# A nanobody on the surface of a DUF1496 protein

The surface covered by this nanobody, on a DUF1496 domain-containing protein from Burkholderiales, combines strands bearing leucine and tyrosine, an acidic helical stretch, and loops from both ends of the chain. All structures and binding effects here are predictions from modelled interfaces, not measurements.

Target: MPEGPLQVGAPDPERETSPILDEDEMEDIEPAGPGGSCQFNGVVFRLGDYVLSGSELLRCETPGVWVREGELRTDRLGRS

Starting nanobody: EVQLQASGGGLVQAGGSLRLSCAASGSIDADILWAWYRQSPGKERELVAKSLGEKTHLADSVKGRFTISNDAAKNTVDLQMNSLKPEDTAVYYCNARLFYLGSGYWYYPDVWGQGTQVTVSS

Backbone model:
């Protein structure tokens, strides 16, 4: 069974990552982005996708913008 | 299977307060992204508030009047509604999106509660 959002790691300044904002900051930003997508470290994701950056859950809420949803408790769960 | 039970609606005069609650069934080994939506007749359902862990967001139309909170130990979310206005009249729905921990799969099911009517009279 599939489990959890894709872990994408920390933003790499050498690669393209769409801006990461709080939902409240969206009021100050006009949506502008490529064709209904977001990027993280050069990888393209679609509107509505979730990714996990470390423990922080992000959602591609609007083209070219990741919105912070909160933190998941992923670092406390089982390692083999 | 996870089920949500919402409560706390009713009729109140403008300026009054109500507190909505939503509880998830059973023991849940997942992080929960809670949301409250509302829908008035003939209109699209709109987001009122959402909460994950300590992070919260409120729609502009309710900022300063509503507060969202969750209790991870009880798997509940509350929406405290103060300074109610007639335009807050709607059916309110709780929603929980479940994030089960694991290795990189795309699985985050969501569950909806039954609607609860809130009516604000002038």
């Amino acid at each position: 069974m599939p489990e959890g959002p894709l872990q994408v790691g920390a933003p790499d300044p050498e690669r393209e990552t769409s801006p990461i904002l709080d939902e409240d900051e969206m009021e100050d930003i006009e949506p502008a982005g490529p064709g209904g997508s977001c990027q993280f470290n050069g990888v393209v994701f679609r509107l509505g996708d979730y990714v996990l950056s470390g423990s922080e859950l992000l959602r591609c809420e609007t083209p070219g913008v990741w919105v912070r949803e909160g933190e998941l408790r992923t670092d406390r769960l089982g390692r083999s | 299977e996870v089920q949500l039970q919402a409560s706390g609606g009713g009729l109140v005069q403008a300026g009054g307060s109500l507190r909505l609650s939503c509880a998830a069934s059973g023991s849940i080994d997942a992080d929960i992204l809670w949301a409250w939506y509302r829908q008035s007749p003939g209109k699209e359902r709109e987001l009122v508030a959402k909460s994950l862990g300590e992070k919260t967001h409120l729609a502009d139309s309710v900022k300063g009047r509503f507060t969202i909170s969750n209790d991870a130990a009880k798997n509940t979310v509350d929406l405290q509604m103060n300074s109610l206005k007639p335009e807050d009249t709607a059916v309110y729905y709780c929603n929980a999106r479940l994030f089960y921990l694991g290795s990189g799969y795309w699985y985050y099911p969501d569950v909806w509660g039954q609607g609860t009517q809130v009516t604000v009279s002038s």

Residues are numbered sequentially along each chain, not by an antibody scheme. Mutations are always in the nanobody, and target residues are identified as such. Each mutant is compared with the working design, the best so far.

## 1. Positions 50 and 100

K50Y/Y100N is a far poorer predicted binder than the starting design. K50 in CDR2 forms salt bridges with target E23 and E69, whereas Y100 in CDR3 only grazes the target. Removing a positive charge from between carboxylates is the likelier cause, but the mutant has no reliable pose to confirm it.

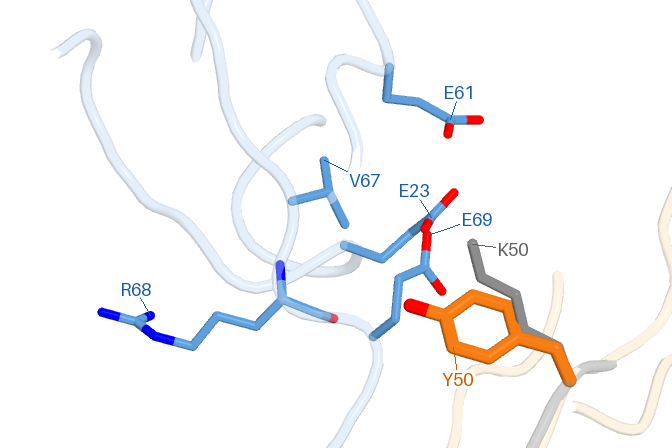
K50Y overlaid on the earlier pose near target E23 and E69, with the old side chain gray, the new one orange and target residues blue. These views use one predicted model apiece and draw its polar contacts as dashes; the discussion ignores those that don't recur across predictions.

## 2. Positions 31, 52 and 100

For D31N/L52Y/Y100D, the predicted effect is strongly negative. D31 in CDR1 touches target L72 and the R73 backbone, and Y100 makes little contact. L52 in CDR2 nestles against target L57, E69, G70 and L72, where a tyrosine may be too large. With no dependable pose, that remains a conjecture.

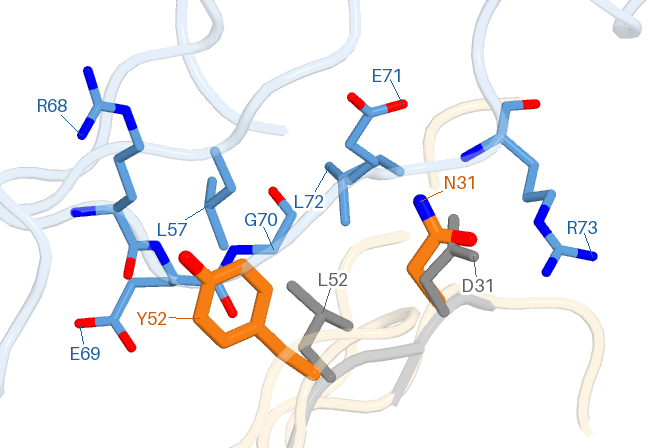
L52Y and D31N overlaid on the earlier pose, with target L57, E69, G70, L72 and R73.

## 3. Positions 107, 108 and 109

Y107N/Y108N/P109D, all in CDR3, is computed to be favorable and becomes the working design. Y108 gives up its packing against target Y50, and N108 instead hydrogen-bonds to the backbone of target E3 and G4. Position 107 goes from a glancing contact to a main-chain bond with target G4, while 109 has no steady partner before or after.

Nearby, W106 exchanges target L6 for target L52, L72 and T74. Smaller polar residues may let the loop follow the target's N-terminal backbone and seat its tryptophan among leucines, though no single mutation can be credited.

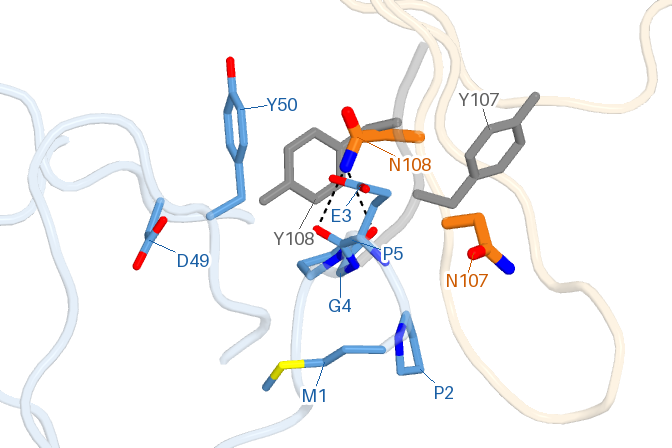
Y108N and Y107N beside target E3, G4 and Y50.

## 4. Positions 29, 55, 101 and 108

D29S/K55N/L101Y/N108Y is a poorer predicted binder. In CDR2, K55N trades a salt bridge with target D22 for a bond to the target E69 backbone. L101Y in CDR3 moves from target L77 to S80, and position 29 in CDR1 remains without steady contact.

Y108 regains target Y50 but loses the asparagine's hydrogen bonds, and R97 ends up near the like-charged target R59. Any of these shifts could contribute.

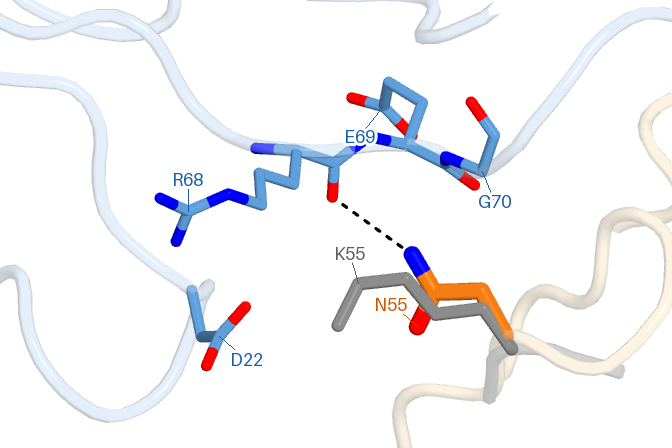
K55N with target D22, R68, E69 and G70.

## 5. Positions 31, 53, 55 and 100

The predicted effect of D31N/G53N/K55S/Y100F is positive, and this mutant becomes the working design. N31 lacks the salt bridge that D31 had made with target R73, but hydrogen-bonds to the backbone of both target R73 and R76. N53 in CDR2, where glycine had no lasting contact, bonds to the target E71 backbone and leans on target R73. F100 lies against target G78 and R79, which the tyrosine did not steadily reach.

The main chain of nanobody residues 28–30 also engages target R76 and G78. Together, these contacts with the C-terminal loop appear to outweigh the loss of K55's salt bridge to target D22.

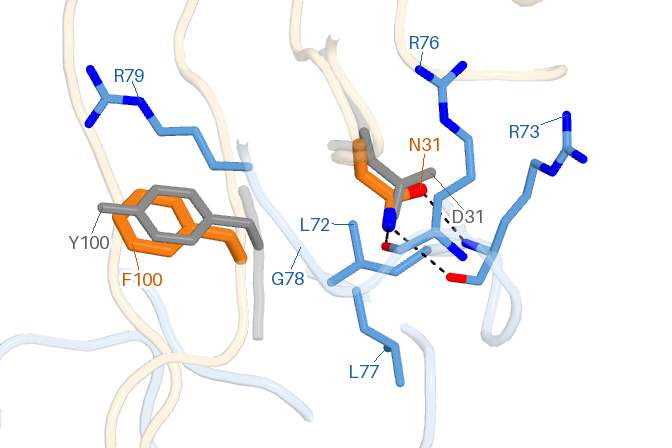
D31N and Y100F along target R73, R76, G78 and R79.

## 6. Positions 29, 52, 57 and 107

D29S/L52I/H57K/N107T is computed to be highly unfavorable. The pose shifts, and I52 keeps target G70 and L72 but loses target L57 and E69. Isoleucine branches closer to the backbone than leucine and may fit this site less well.

S29 loses the aspartate's salt bridge to target R76, and its main-chain bond moves from target G78 to L77. In CDR2, K57 touches target E23 as histidine did, while T107 loses an already faint contact.

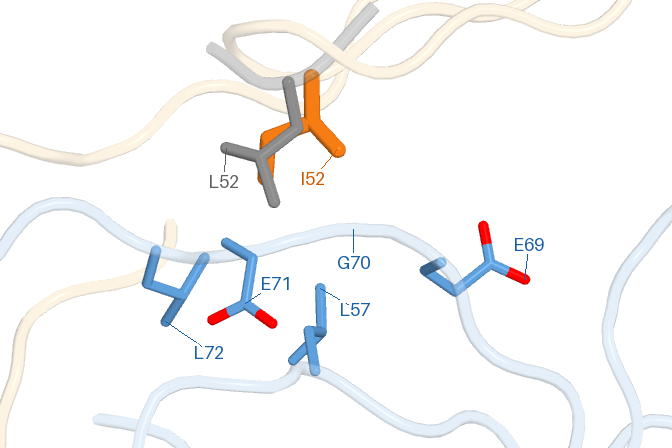
L52I with target L57, E69, G70 and L72.

## 7. Positions 52, 101 and 107

L52S/L101S/N107L has a large negative predicted effect, and no trustworthy pose emerges. N107 only brushes target G4 and P5, but both replaced leucines make hydrophobic contacts: L52 with target L57 and L72, and L101 with target L77. Small, polar serines probably cannot substitute for that packing.

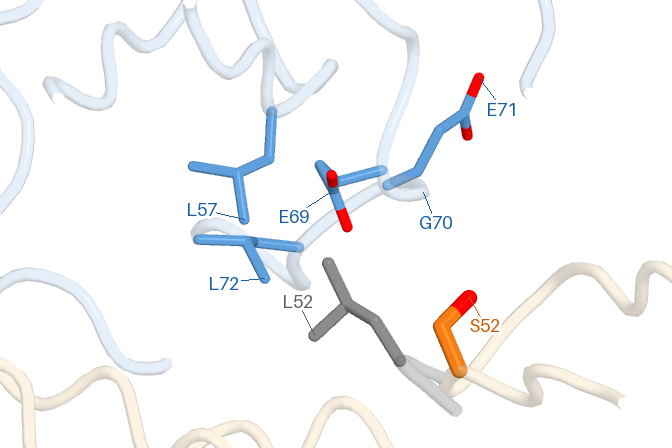
L52S with target L57, E69, G70 and L72.

## 8. Positions 29, 52 and 100

With D29E/L52I/F100T, the nanobody is a poorer predicted binder. E29 keeps the negative charge yet hardly reaches target R76, and the bond to target G78 is lost. I52 retains only target G70, again suggesting that shape matters as well as hydrophobicity. T100 leaves target G78 and R79, and the salt bridge that D109 now makes with target R79 in the working design also disappears.

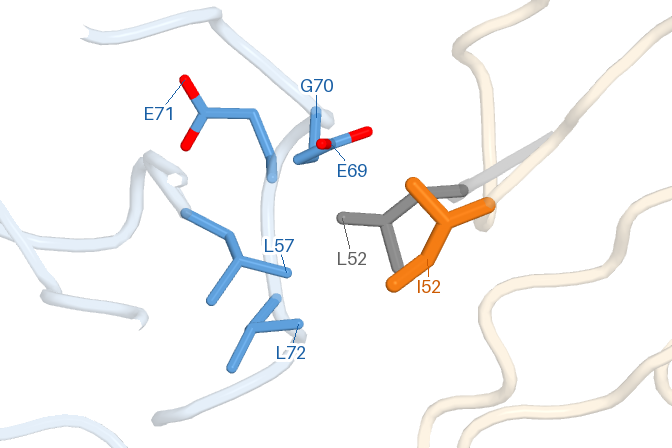
L52I beside target L57, E69, G70 and L72.

## 9. Positions 100 and 106

F100Y/W106D is computed to be very unfavorable. W106 spans target P5, L52, L72 and L77, a nonpolar patch that offers a carboxylate little, and D106 finds no steady partner. Y100 loses target G78 and R79 and merely skims target G4. Removing the tryptophan is plausibly the larger cost, although the two are not tested separately.

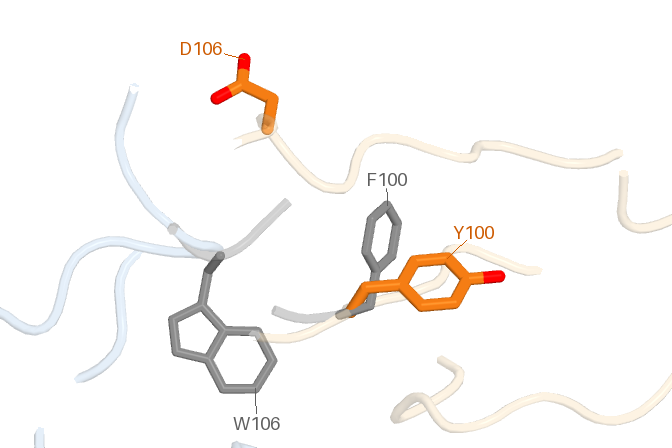
W106D and F100Y, with the old binder overlaid on the new pose and no target residue near enough to draw.

## 10. Positions 98, 99 and 109

The CDR3 mutant L98D/F99A/D109T is a much poorer predicted binder. F99 rests on target P5, Y50 and L57, and alanine retains only marginal contacts. D98 loses a light touch on target R79, and T109 loses the salt bridge to it. The pose shifts and CDR1 gives up bonds to target R76 and G78, suggesting that CDR3 helps hold the other loops in place.

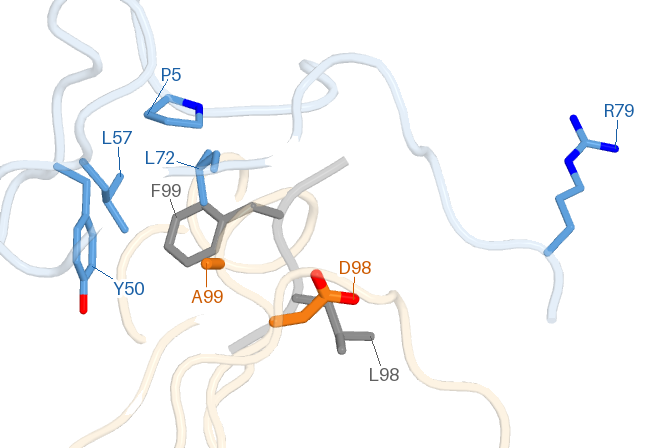
F99A and L98D with target P5, Y50, L57, L72 and R79.

## 11. Positions 29, 31, 53 and 99

For D29E/N31E/N53Y/F99Q, the predicted effect is sharply negative. The mutations alter residues that bond to the backbone of target G78, R73, R76 and E71, and replace F99's ring with a polar amide. Both hydrogen bonding and hydrophobic packing may suffer, but the pose is too uncertain to say which matters more.

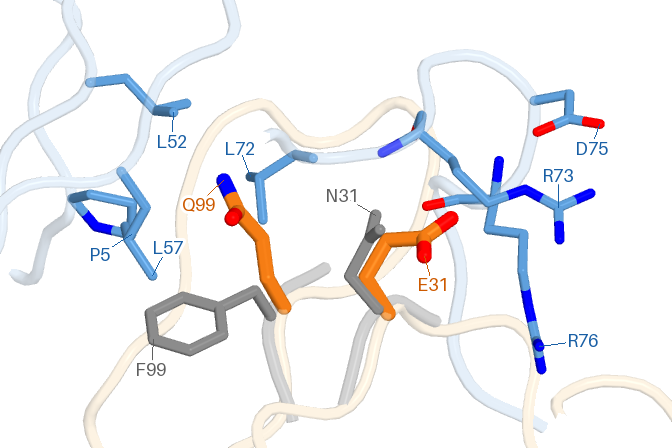
F99Q and N31E overlaid on the earlier pose, with target P5, L57, L72, R73 and R76.

## 12. Positions 30, 97 and 98

A30T/R97V/L98N is computed to be unfavorable. In CDR3, R97 both packs against and hydrogen-bonds to target Y50, which the short valine scarcely reaches, and N98 loses leucine's slight contact with target R79. In CDR1, T30 lacks the main-chain bonds of A30 to target R76 and G78, and neighboring bonds vanish too. A branched side chain may hinder close approach here.

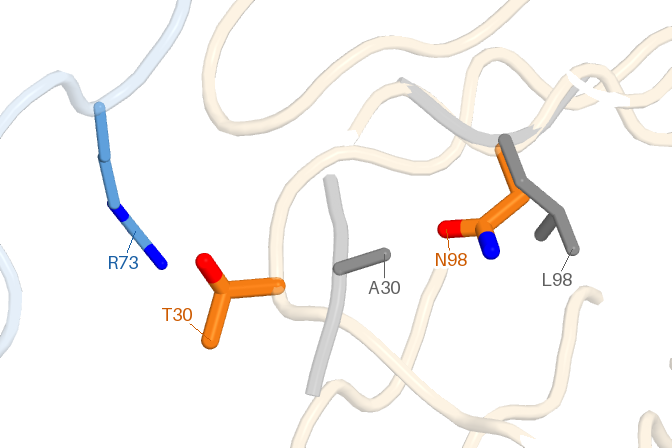
A30T and L98N, with the old binder overlaid on the new pose, near target R73.

## 13. Positions 29 and 57

The predicted effect of D29S/H57K is about neutral, so the working design stays. S29 exchanges the salt bridge to target R76 for additional bonding to the backbone of target L77 and G78, perhaps an even trade. K57 packs against target E23 like the histidine, without forming a salt bridge. This tolerance points toward L52I or N107T as the cause of mutant 6's decline.

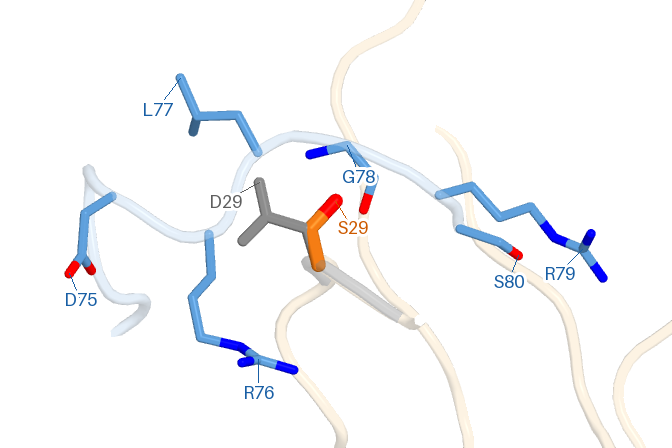
D29S with target R76, L77 and G78.

## 14. Positions 29 and 102

D29S/G102R is a better predicted binder and becomes the working design. S29 again bonds to the backbone of target L77 and G78. In CDR3, R102 packs against target M1 where glycine had no steady contact. F100 also reaches target M1, and N108 adds a main-chain bond to target P2.

Since D29S brought no net gain alongside H57K, the arginine is the likelier contributor, apparently through packing rather than charge pairing.

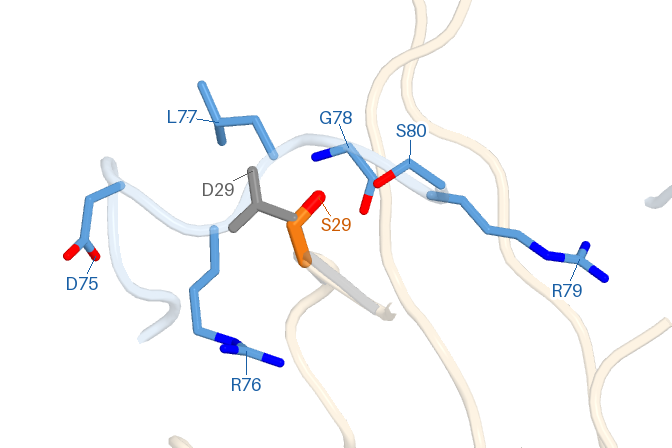
D29S along target R76, L77, G78 and R79.

## 15. Positions 102, 108 and 109

R102K/N108Y/D109Y has a negative predicted effect. K102 keeps the charge but loses target M1, and Y109 forfeits the salt bridge to target R79. Y108 replaces hydrogen bonds to target P2 and G4 with packing on target G4 and Y50. As in mutant 4, R97 comes close to target R59, which may add repulsion.

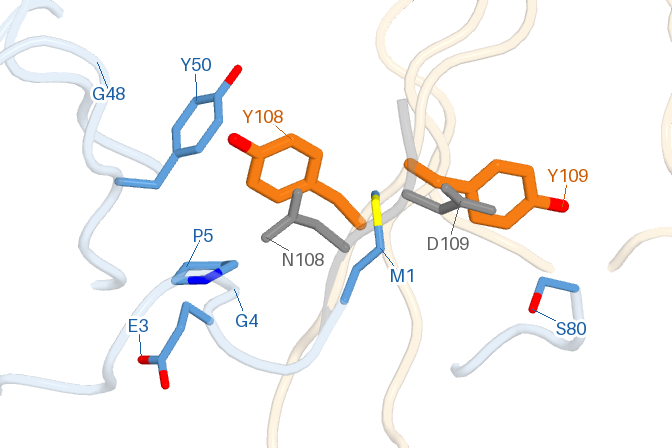
N108Y and D109Y with target G4, Y50 and S80.

## 16. Positions 33, 102 and 108

L33R/R102L/N108F is computed to be unfavorable. L33 in CDR1 packs against target Y50 and E69, whereas arginine only grazes the tyrosine. L102 misses target M1. F108 behaves like Y108, touching target Y50 at the expense of backbone bonds while R97 again approaches target R59. The recurrence suggests that an aromatic ring at 108 suits this pose less well than asparagine.

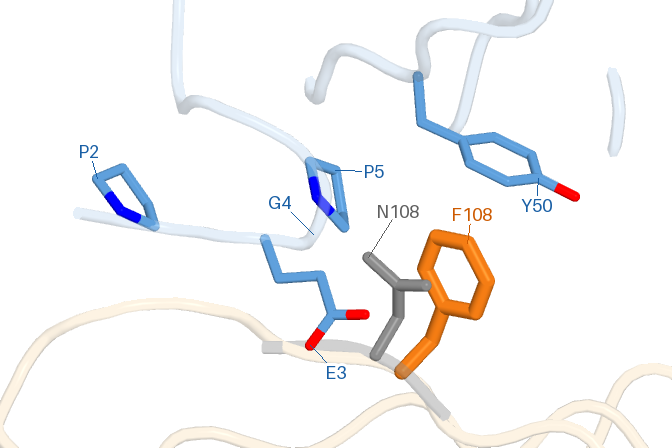
N108F with target P2, G4 and Y50.

## What the target favors

The best design is mutant 14, a far better predicted binder than the start, with a confidently modelled interface. It carries D29S/D31N/G53N/K55S/Y100F/G102R/Y107N/Y108N/P109D.

Final nanobody: EVQLQASGGGLVQAGGSLRLSCAASGSISANILWAWYRQSPGKERELVAKSLNESTHLADSVKGRFTISNDAAKNTVDLQMNSLKPEDTAVYYCNARLFFLRSGYWNNDDVWGQGTQVTVSS

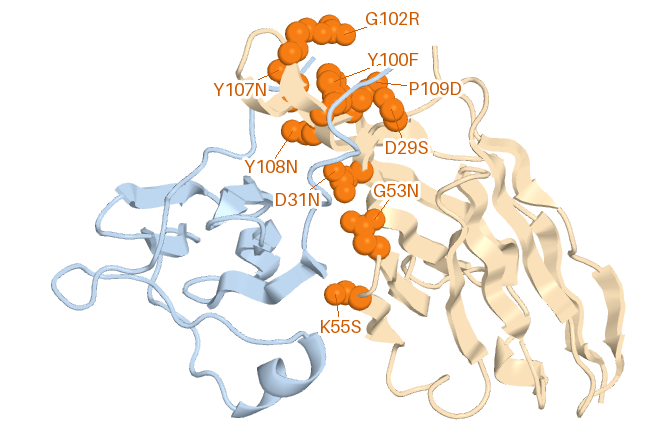
The final complex, with the target pale blue, the nanobody pale orange and side chains that differ from the start as orange spheres.

Because the mutations come in groups, individual preferences are inferences. The predictions favor a hydrophobic center of nanobody L52, F99, L101 and W106 over target P5, Y50, L52, L57, L72 and L77, with nanobody L33 and R97 also against target Y50.

Around it, they favor bonding to the backbone of the target's loops. Small residues at nanobody positions 29 and 30 and asparagines at 31 and 53 follow target E71 through G78, while asparagines at 107 and 108 meet the N-terminal segment. F100 and R102 add packing on target M1. Charge pairs complete the interface: nanobody K50 with target E23 and E69, framework K63 with target D24, and D109 with target R79.

The predictions argue against reshaping L52, putting small or polar residues in the hydrophobic center, removing the charge at 50 or 109, and placing an aromatic ring at 108.